Biochemist: The target is a VapC family toxin from a type II toxin-antitoxin system of Spirosomataceae, and the binder is an antibody Fv.

Target: MILDTNVYLKFCFEPSEKLEQLISQNALFAPSLLRFEVVNILRKYHFFKNVSLELVQAYEKNVFELIEAFVPDDELFTTAKELSFHLNHPIYDCLFLALALETSDIFATYDQKLSVKAASLNIATIDLNDL

Starting design: VH: QVQLVQSGAEVKKPGASVKVSCKASGYSFYDPKISWVRQAPGQGLEWMGVIYRFGKTNYAQKLQGRVTMTTDTSTSTAYMELRSLRSDDTAVYYCARRGQYGLDVWGQGTTVTVSS VL: DIQMTQSPSSLSASVGDRVTITCRASEDINKFLSWYQQKPGKAPKLLIYAARSLQTGVPSRFSGSGSGTDFTLTISSLQPEDFATYYCQQQLYGTTFGQGTKLEIK

Backbone model:
Amino acid sequence: MILDTNVYLKFCFEPSEKLEQLISQNALFAPSLLRFEVVNILRKYHFFKNVSLELVQAYEKNVFELIEAFVPDDELFTTAKELSFHLNHPIYDCLFLALALETSDIFATYDQKLSVKAASLNIATIDLNDL
Amino acid sequence: QVQLVQSGAEVKKPGASVKVSCKASGYSFYDPKISWVRQAPGQGLEWMGVIYRFGKTNYAQKLQGRVTMTTDTSTSTAYMELRSLRSDDTAVYYCARRGQYGLDVWGQGTTVTVSS
Amino acid sequence: DIQMTQSPSSLSASVGDRVTITCRASEDINKFLSWYQQKPGKAPKLLIYAARSLQTGVPSRFSGSGSGTDFTLTISSLQPEDFATYYCQQQLYGTTFGQGTKLEIK
């Protein structure tokens, strides 16, 4: 299963039984870019939401431990670039879509616009707001 | 054309182990996503587990500690080993590729008979 | 764990009949339900994926419907080759098969 970055962070800050069940019952894969996005978002939480460095470090560790394997962005780049221009969408999200296409894995997100774009590519997609 | 071809039938005694092979062709074994499903005589389908990229696995809770799933990317072959066999492990064992929405390609099955 | 319950467990029907088989999930699985056909001595074959989509090469007399917890497989006009056992399967929360529905010739 491929989760976008915000799903992992929502699991850290607002865990739910349904999200926990989804994560525990599936193997999770991510583009290597995920590590940079997680750290960048957690940095914003530290400086703008008063989250301690200790908690930031714990959440970073917890997210990375959930992920079975990181896929190098270089292996996804050509497909992600084609998708970015096809969809008129930022390449960073398209790395996640490229991974979902190449692995035939379910893509899960709270972002409804991204969900619609993924479905247009015949990617198996779940809008987590519908759970 | 995507194909999964399994090893031949096996007869085992209780307490032994069995290792079934599943050779893939017609797709990239880069992310194998090979599931193993078994079916006891006259019974339904029972999911055993799945093996993903980098040898990552997810096993059915019932089989934890008795099953090992592996791959050899150089030969595009998945393996399922079941240890400490019991008579109720007598079944046909299938490998199948996990696609976006289901198990879209199946091997022909391997009959494993466990008898004393 | 997600439980998948099929109804009926078996049925008898004649060539040309309309047949309906149901599958109920213990929790909402959205559209992540598949239907399989299995003939004696053979591997299962994927028929329907994403609740309603036909797998390539599957005849149009097969259709799937439903979402959430309640799903239906329909065969609009039975053919001799359709007598088999049918399984549903969810893959949103791991993998779980229904217990099967055996379709026999009347």
């Amino acid at each position: 299963m491929i989760l976008d970055t915000n799903v992992y962070l929502k699991f850290c800050f607002e865990p739910s039984e349904k999200l926990e069940q989804l994560i525990s019952q599936n193997a999770l894969f991510a583009p290597s870019l995920l590590r940079f996005e997680v750290v960048n978002i957690l940095r914003k939480y530290h400086f703008f939401k008063n989250v301690s460095l200790e908690l930031v470090q714990a959440y970073e560790k917890n997210v990375f431990e959930l992920i079975e394997a990181f896929v190098p962005d270089d292996e996804l780049f050509t497909t992600a670039k084609e998708l970015s221009f096809h969809l008129n969408h930022p390449i960073y999200d398209c790395l996640f879509l490229a991974l979902a296409l190449e692995t035939s894995d379910i893509f899960a997100t709270y972002d409804q616009k991204l969900s619609v774009k993924a479905a247009s590519l015949n990617i198996a997609t779940i809008d987590l707001n519908d759970l | 054309q995507v194909q999964l071809v399994q090893s031949g039938a096996e007869v085992k005694k209780p307490g032994a182990s069995v290792k079934v092979s599943c050779k893939a062709s017609g797709y990239s074994f880069y992310d194998p996503k090979i599931s193993w499903v078994r079916q006891a005589p006259g019974q339904g389908l029972e999911w055993m587990g799945v093996i993903y990229r980098f040898g990552k696995t997810n096993y059915a809770q019932k089989l934890q500690g008795r099953v090992t799933m592996t791959t050899d990317t150089s030969t595009s072959t998945a393996y399922m080993e079941l240890r400490s066999l019991r008579s109720d492990d007598t079944a046909v064992y299938y490998c199948a590729r996990r696609g976006q929405y289901g198990l879209d390609v199946w091997g022909q099955g391997t009959t494993v008979t466990v008898s004393s | 764990d997600i439980q998948m319950t099929q109804s009926p467990s078996s049925l008898s029907a004649s060539v040309g009949d309309r047949v309906t088989i149901t599958c109920r999930a213990s929790e909402d699985i959205n559209k992540f339900l598949s239907w399989y056909q299995q003939k004696p001595g053979k591997a299962p074959k994927l028929l329907i994926y994403a609740a309603r989509s036909l797998q390539t090469g599957v005849p149009s007399r097969f259709s799937g419907s439903g979402s959430g917890t309640d799903f239906t497989l329909t065969i609009s006009s039975l053919q001799p080759e359709d007598f088999a056992t049918y399984y549903c399967q969810q893959q949103l929360y791991g993998t779980t098969f229904g217990q099967g529905t055996k379709l026999e010739i009347k």

How does it sit?

Structural biologist: All structures and binding outcomes here are computed, not measured. Numbering is sequential along each chain. The heavy-chain loops cover target A27, F29, A69 and T103 to D105, with a salt bridge from heavy-chain K33 to target D105. The light-chain loops lie against target L22, I106 and I126.

Biochemist: Taking this as the working design, what do light-chain E27Q and F32Y do?

Structural biologist: They are predicted to diminish binding sharply, leaving no reliable pose. Light-chain E27Q gives up the charge that pairs with target K18, while F32Y adds a hydroxyl near nonpolar target I106 and I126. Either could be costly.

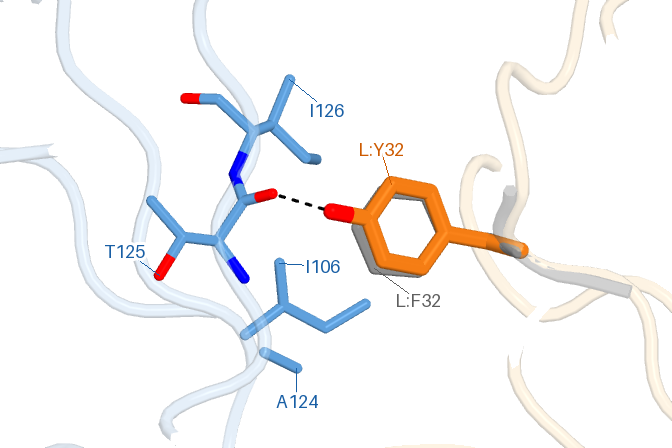
Light-chain F32Y is shown by target I106 and I126, with the old side chain gray, the new one orange and target residues blue. In every panel, a dashed line is a polar contact in that particular model; the text counts only contacts that most of the models share.

Biochemist: And heavy-chain Y52R with light-chain F32Y?

Structural biologist: The modelled interface deteriorates badly, and placement is uncertain. Besides repeating that hydroxyl, this variant swaps the heavy-chain ring resting on target A27 and F29 for a charge, probably a poor match.

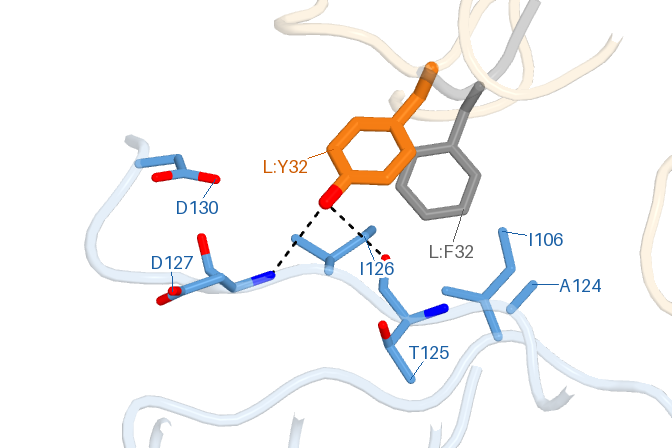
Light-chain F32Y is shown near target I106, I126 and D130.

Biochemist: What about heavy-chain F54D with light-chain G94A?

Structural biologist: The pair is predicted to diminish binding greatly, with no dependable pose. Aspartate replaces the heavy-chain ring covering target A69, and alanine may strain the light-chain backbone where it hydrogen-bonds to target Q25.

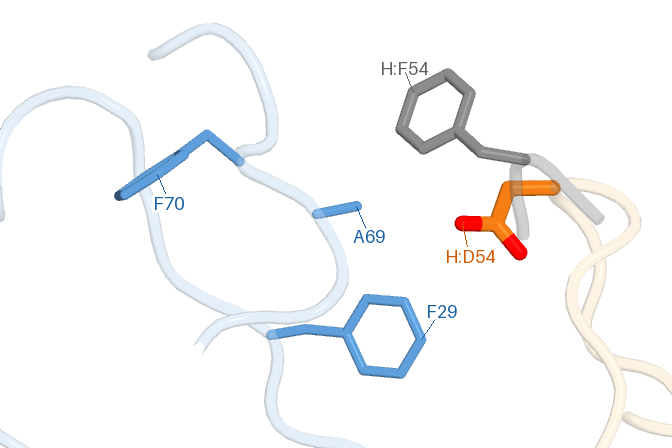
Heavy-chain F54D is shown with target F29, A69 and F70.

Biochemist: How do heavy-chain Y101F and light-chain D28N fare?

Structural biologist: The modelled interface improves, and both enter the working design. Heavy-chain F101 keeps the contact with target A124. Light-chain D28 only grazed target D130, whereas N28 hydrogen-bonds to its backbone, and shedding a negative charge beside an aspartate plausibly helps. Elsewhere, heavy-chain Q100 reaches target I123, while heavy-chain R53 loses its salt bridge to target E75.

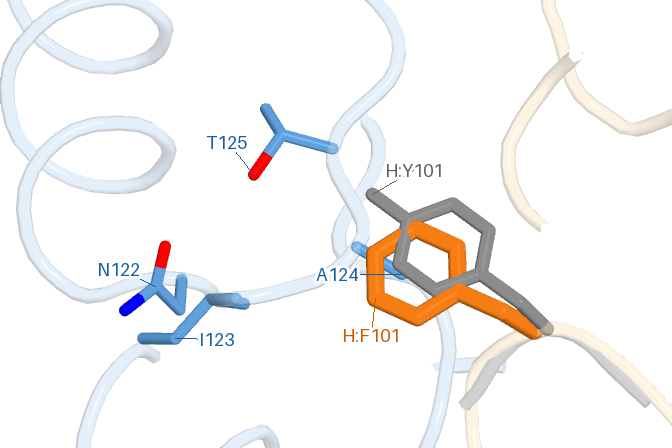
Heavy-chain Y101F is shown by target N122 and A124.

Biochemist: What follows from heavy-chain K33I and light-chain Y93K?

Structural biologist: They are predicted to diminish binding severely, and the pose becomes unreliable. Isoleucine cannot keep the salt bridge to target D105, and lysine replaces a ring lying on target Q21 and L22.

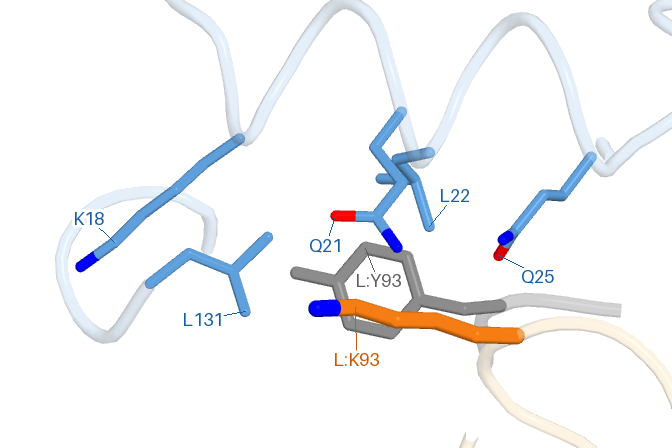
Light-chain Y93K is shown among target K18, Q21 and L22.

Biochemist: And light-chain E27T with Y93F?

Structural biologist: Predicted binding is about unchanged, so neither is kept. Light-chain E27 by now only brushes target Q21, whereas T27 hydrogen-bonds to target K18. Light-chain F93 still covers target Q21 and L22 and reaches K18 and Q25, suggesting that the hydroxyl is dispensable.

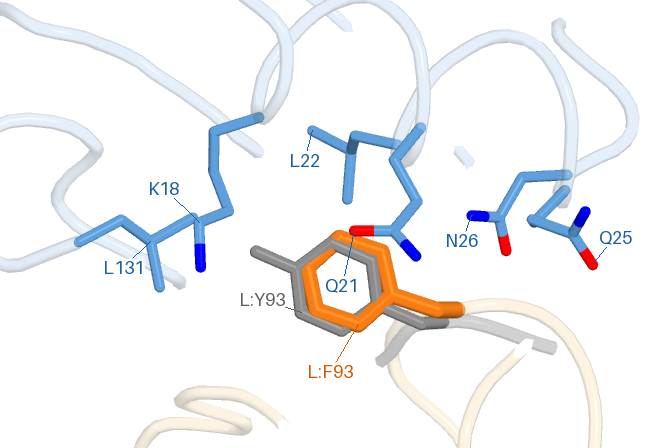
Light-chain Y93F is shown among target K18, Q21, L22 and Q25.

Biochemist: Suppose light-chain Y93F comes with L92G?

Structural biologist: The modelled interface deteriorates drastically, with no trustworthy placement. Since Y93F was tolerated before, suspicion falls on the glycine, which removes the side chain nestled among target L22, I126 and L131.

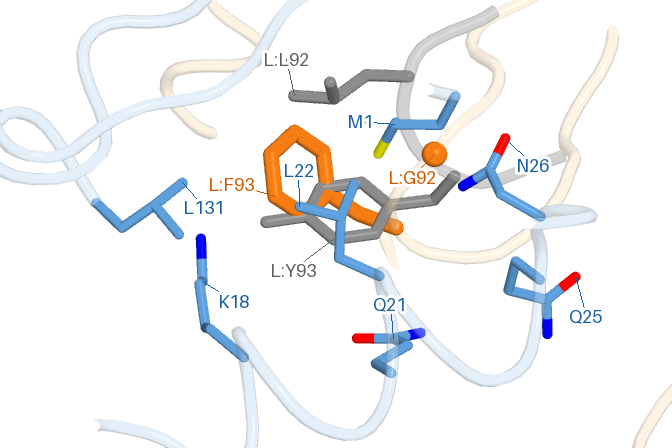
Light-chain L92G and Y93F are shown near target Q21, L22 and L131.

Biochemist: What about heavy-chain F101H with light-chain L92M?

Structural biologist: This variant is predicted to diminish binding. Heavy-chain H101 adds hydrogen bonds to target N122, but light-chain M92 keeps only target I126, losing L22, L131 and the backbone bond to N26. Light-chain N28, N30 and F32 lose contacts too, which may outweigh the gain.

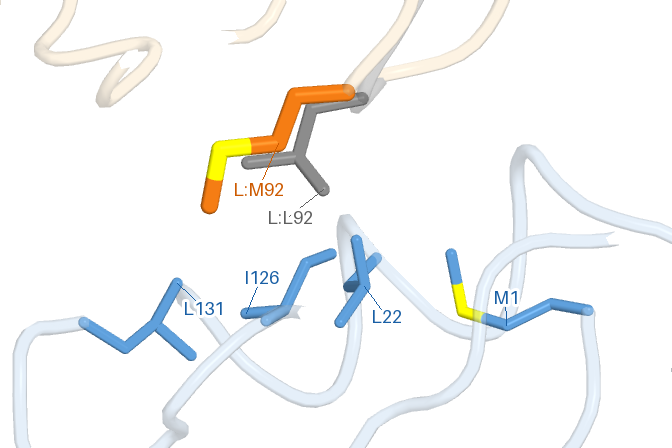
Light-chain L92M is shown with target L22, I126 and L131.

Biochemist: And heavy-chain Y30H and Q100N with light-chain N28V?

Structural biologist: The modelled interface deteriorates sharply, and no pose is convincing. Heavy-chain Y30 has little contact to lose, but Q100 lies along target S104, I123 and A124, where asparagine may fall short. Valine also lacks the amide light-chain N28 can offer the backbone of target D130.

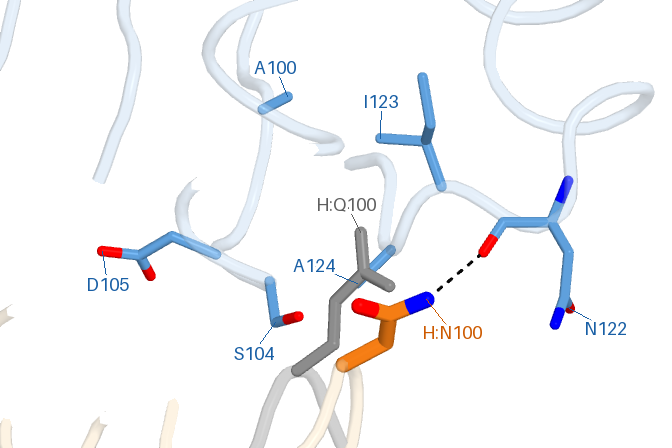
Heavy-chain Q100N is shown by target S104, I123 and A124.

Biochemist: How about heavy-chain Q100Y with light-chain Y93T?

Structural biologist: They are predicted to diminish binding steeply, leaving the pose unresolved. Tyrosine may fit poorly where glutamine meets target S104, and threonine offers much less surface to target Q21 and L22.

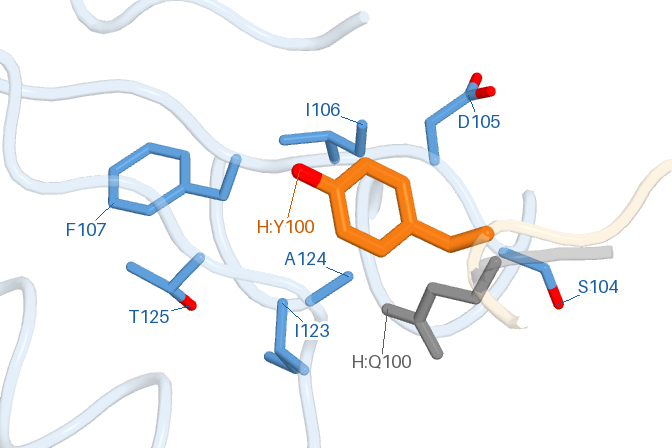
Heavy-chain Q100Y, laid onto the earlier design's pose, is shown near target S104, I123 and A124.

Biochemist: What do heavy-chain D31S and P32F do with light-chain Y93F?

Structural biologist: The modelled interface holds about level, so the working design stays. Neither heavy-chain position had a steady contact; now S31 hydrogen-bonds to the backbone of target E102, and F32 leans on target S104. Light-chain F93 adds target L131, while heavy-chain Q100 loses target I123. The added contacts bring no clear advantage.

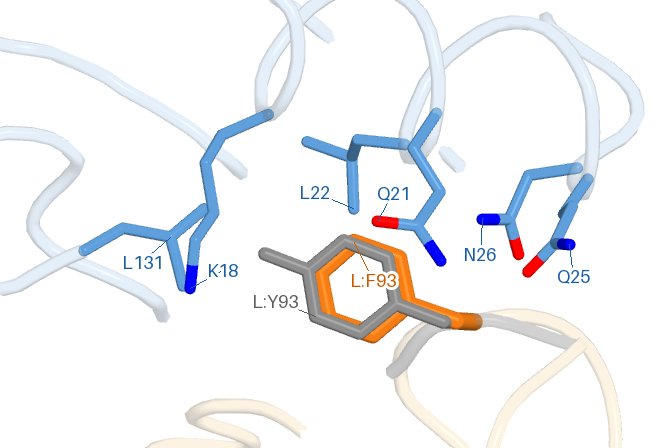
Light-chain Y93F is shown near target Q21, L22 and L131.

Biochemist: And heavy-chain Y52H with Q100Y?

Structural biologist: The modelled interface deteriorates greatly. Heavy-chain H52 keeps target A27 and adds F29. Heavy-chain Y100 hydrogen-bonds to the backbone of target N122, but loses I123, A124 and the backbone pairing with S104. That makes Q100Y the likelier cause, though it is not isolated.

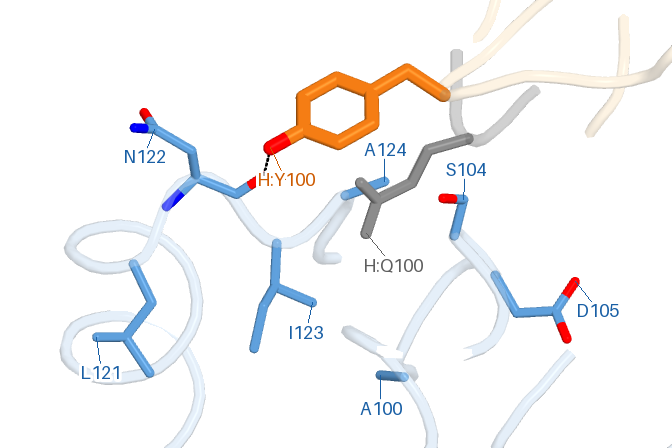
Heavy-chain Q100Y is shown with target S104, N122, I123 and A124.

Biochemist: What about heavy-chain R53I with light-chain F32Y?

Structural biologist: They are predicted to diminish binding heavily, with no credible pose. Heavy-chain R53 only skims target F29 here. Every variant with light-chain F32Y has fared this way, suggesting that the patch around target I106 and I126 disfavors the hydroxyl, although it never appears alone.

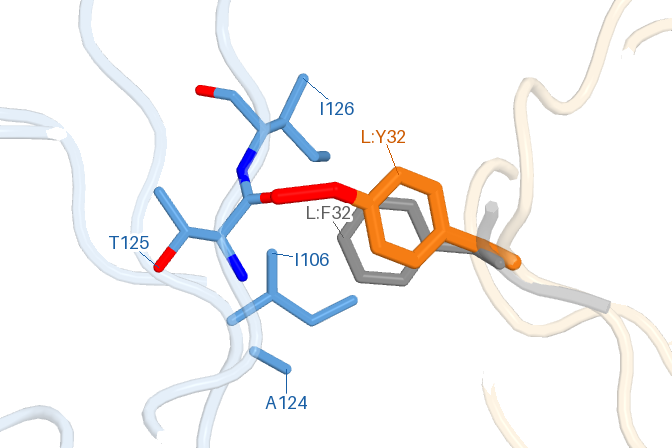
Light-chain F32Y is shown by target I106, A124 and I126.

Biochemist: And heavy-chain R98L with light-chain E27T?

Structural biologist: These are predicted to boost binding, and both join the working design. Heavy-chain R98 grazed target N26, and L98 has no steady contact. Light-chain position 27 shifts from brushing target Q21 to brushing K18. Heavy-chain Q100 trades target I123 for a hydrogen bond to the N122 backbone. The effect may be indirect, as these contacts explain little.

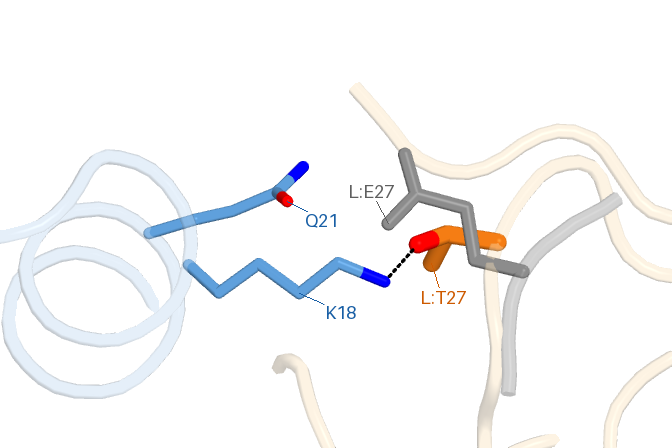
Light-chain E27T is shown with target K18 and Q21.

Biochemist: How does heavy-chain R53Y fare with light-chain F32L and L92I?

Structural biologist: The modelled interface deteriorates. Heavy-chain position 53 exchanges its current salt bridge to target E102 for contact with F29 and hydrogen bonds to T103 and D105. Light-chain L32 loses target A124 and T125, and light-chain I92 loses target L22 and L131. Thinner nonpolar coverage plausibly contributes.

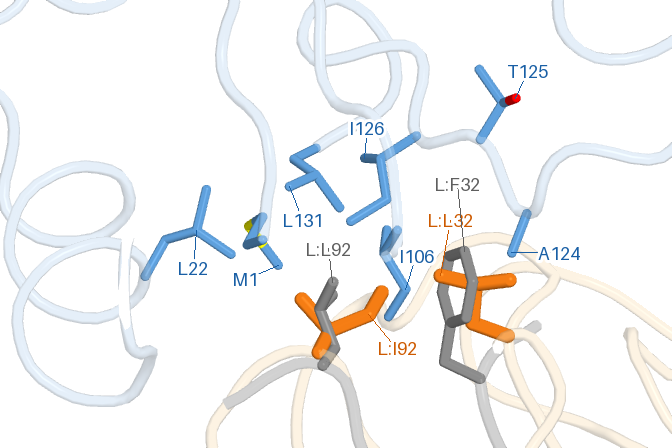
Light-chain F32L and L92I are shown among target L22, I106, I126 and L131.

Biochemist: What about heavy-chain S28T, D31S and P32F?

Structural biologist: The trio is predicted to boost binding and enters the working design. Heavy-chain position 28 stays clear of the target. Heavy-chain D31 only grazed target T103, whereas S31 hydrogen-bonds to the E102 backbone and to S104, and heavy-chain F32 gains contact with target S104. Heavy-chain Y52, R53 and F54 add contacts, though heavy-chain K33 and light-chain G94 lose hydrogen bonds. Removing an acid near target E102 may help, but D31S and P32F brought no gain earlier, so context seems to matter.

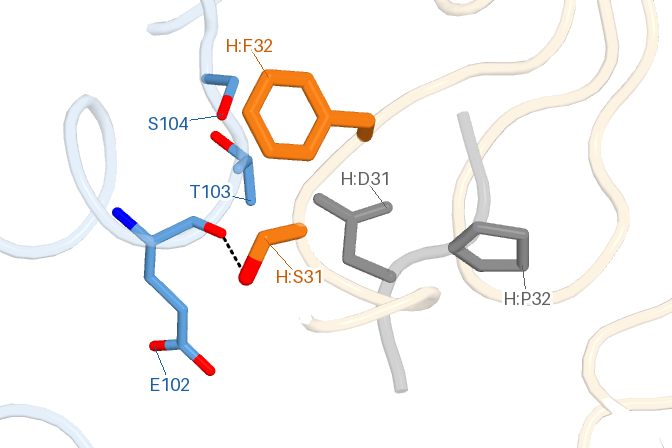
Heavy-chain D31S and P32F are shown by target E102, T103 and S104.

Biochemist: And heavy-chain G99F with light-chain L92F?

Structural biologist: The modelled interface deteriorates severely, with no reliable placement. One ring replaces a glycine close to target S104, the other a leucine fitted among target L22, I126 and L131. Either could crowd the interface.

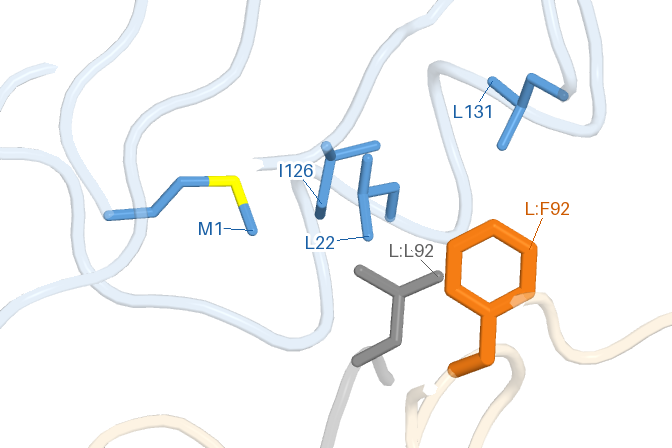
Light-chain L92F is shown with target L22, I126 and L131.

Biochemist: Which design comes out best overall?

Structural biologist: The one carrying heavy-chain S28T, D31S, P32F, R98L and Y101F with light-chain E27T and D28N. Its modelled interface improves greatly over the start and is predicted with confidence.

Final design: VH: QVQLVQSGAEVKKPGASVKVSCKASGYTFYSFKISWVRQAPGQGLEWMGVIYRFGKTNYAQKLQGRVTMTTDTSTSTAYMELRSLRSDDTAVYYCARLGQFGLDVWGQGTTVTVSS VL: DIQMTQSPSSLSASVGDRVTITCRASTNINKFLSWYQQKPGKAPKLLIYAARSLQTGVPSRFSGSGSGTDFTLTISSLQPEDFATYYCQQQLYGTTFGQGTKLEIK

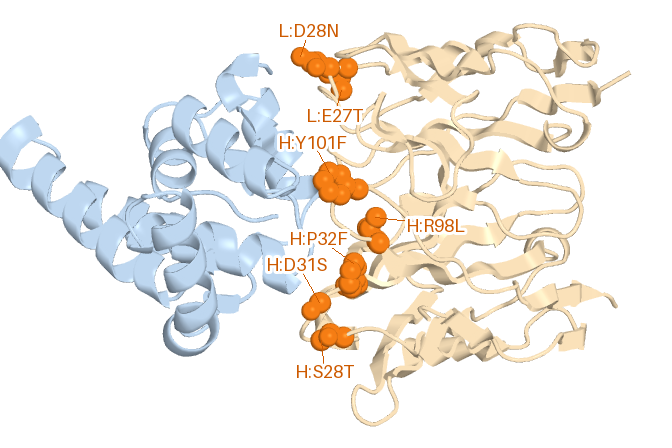
The final complex is shown with the target pale blue, the binder pale orange and side chains that differ from the start as orange spheres.

Biochemist: So what does this target want from a binder?

Structural biologist: Substitutions always came in groups, so individual preferences are inferred. The predictions favor nonpolar cover for target L22, I106, I126 and L131, from light-chain L92 and F32, with an aromatic ring at light-chain 93 and a neutral amide at light-chain 28 beside target D130.

Along target E102 to D105, they favor heavy-chain S31, F32, Q100 and the positive charges of K33 and R53. Rings at heavy-chain 52 and 54 suit target A27, F29 and A69, as heavy-chain F101 suits target A124.

They argue against reshaping light-chain L92 or heavy-chain Q100, adding a hydroxyl to light-chain F32, replacing the contacting rings with charges, or trading nonpolar coverage for extra hydrogen bonds.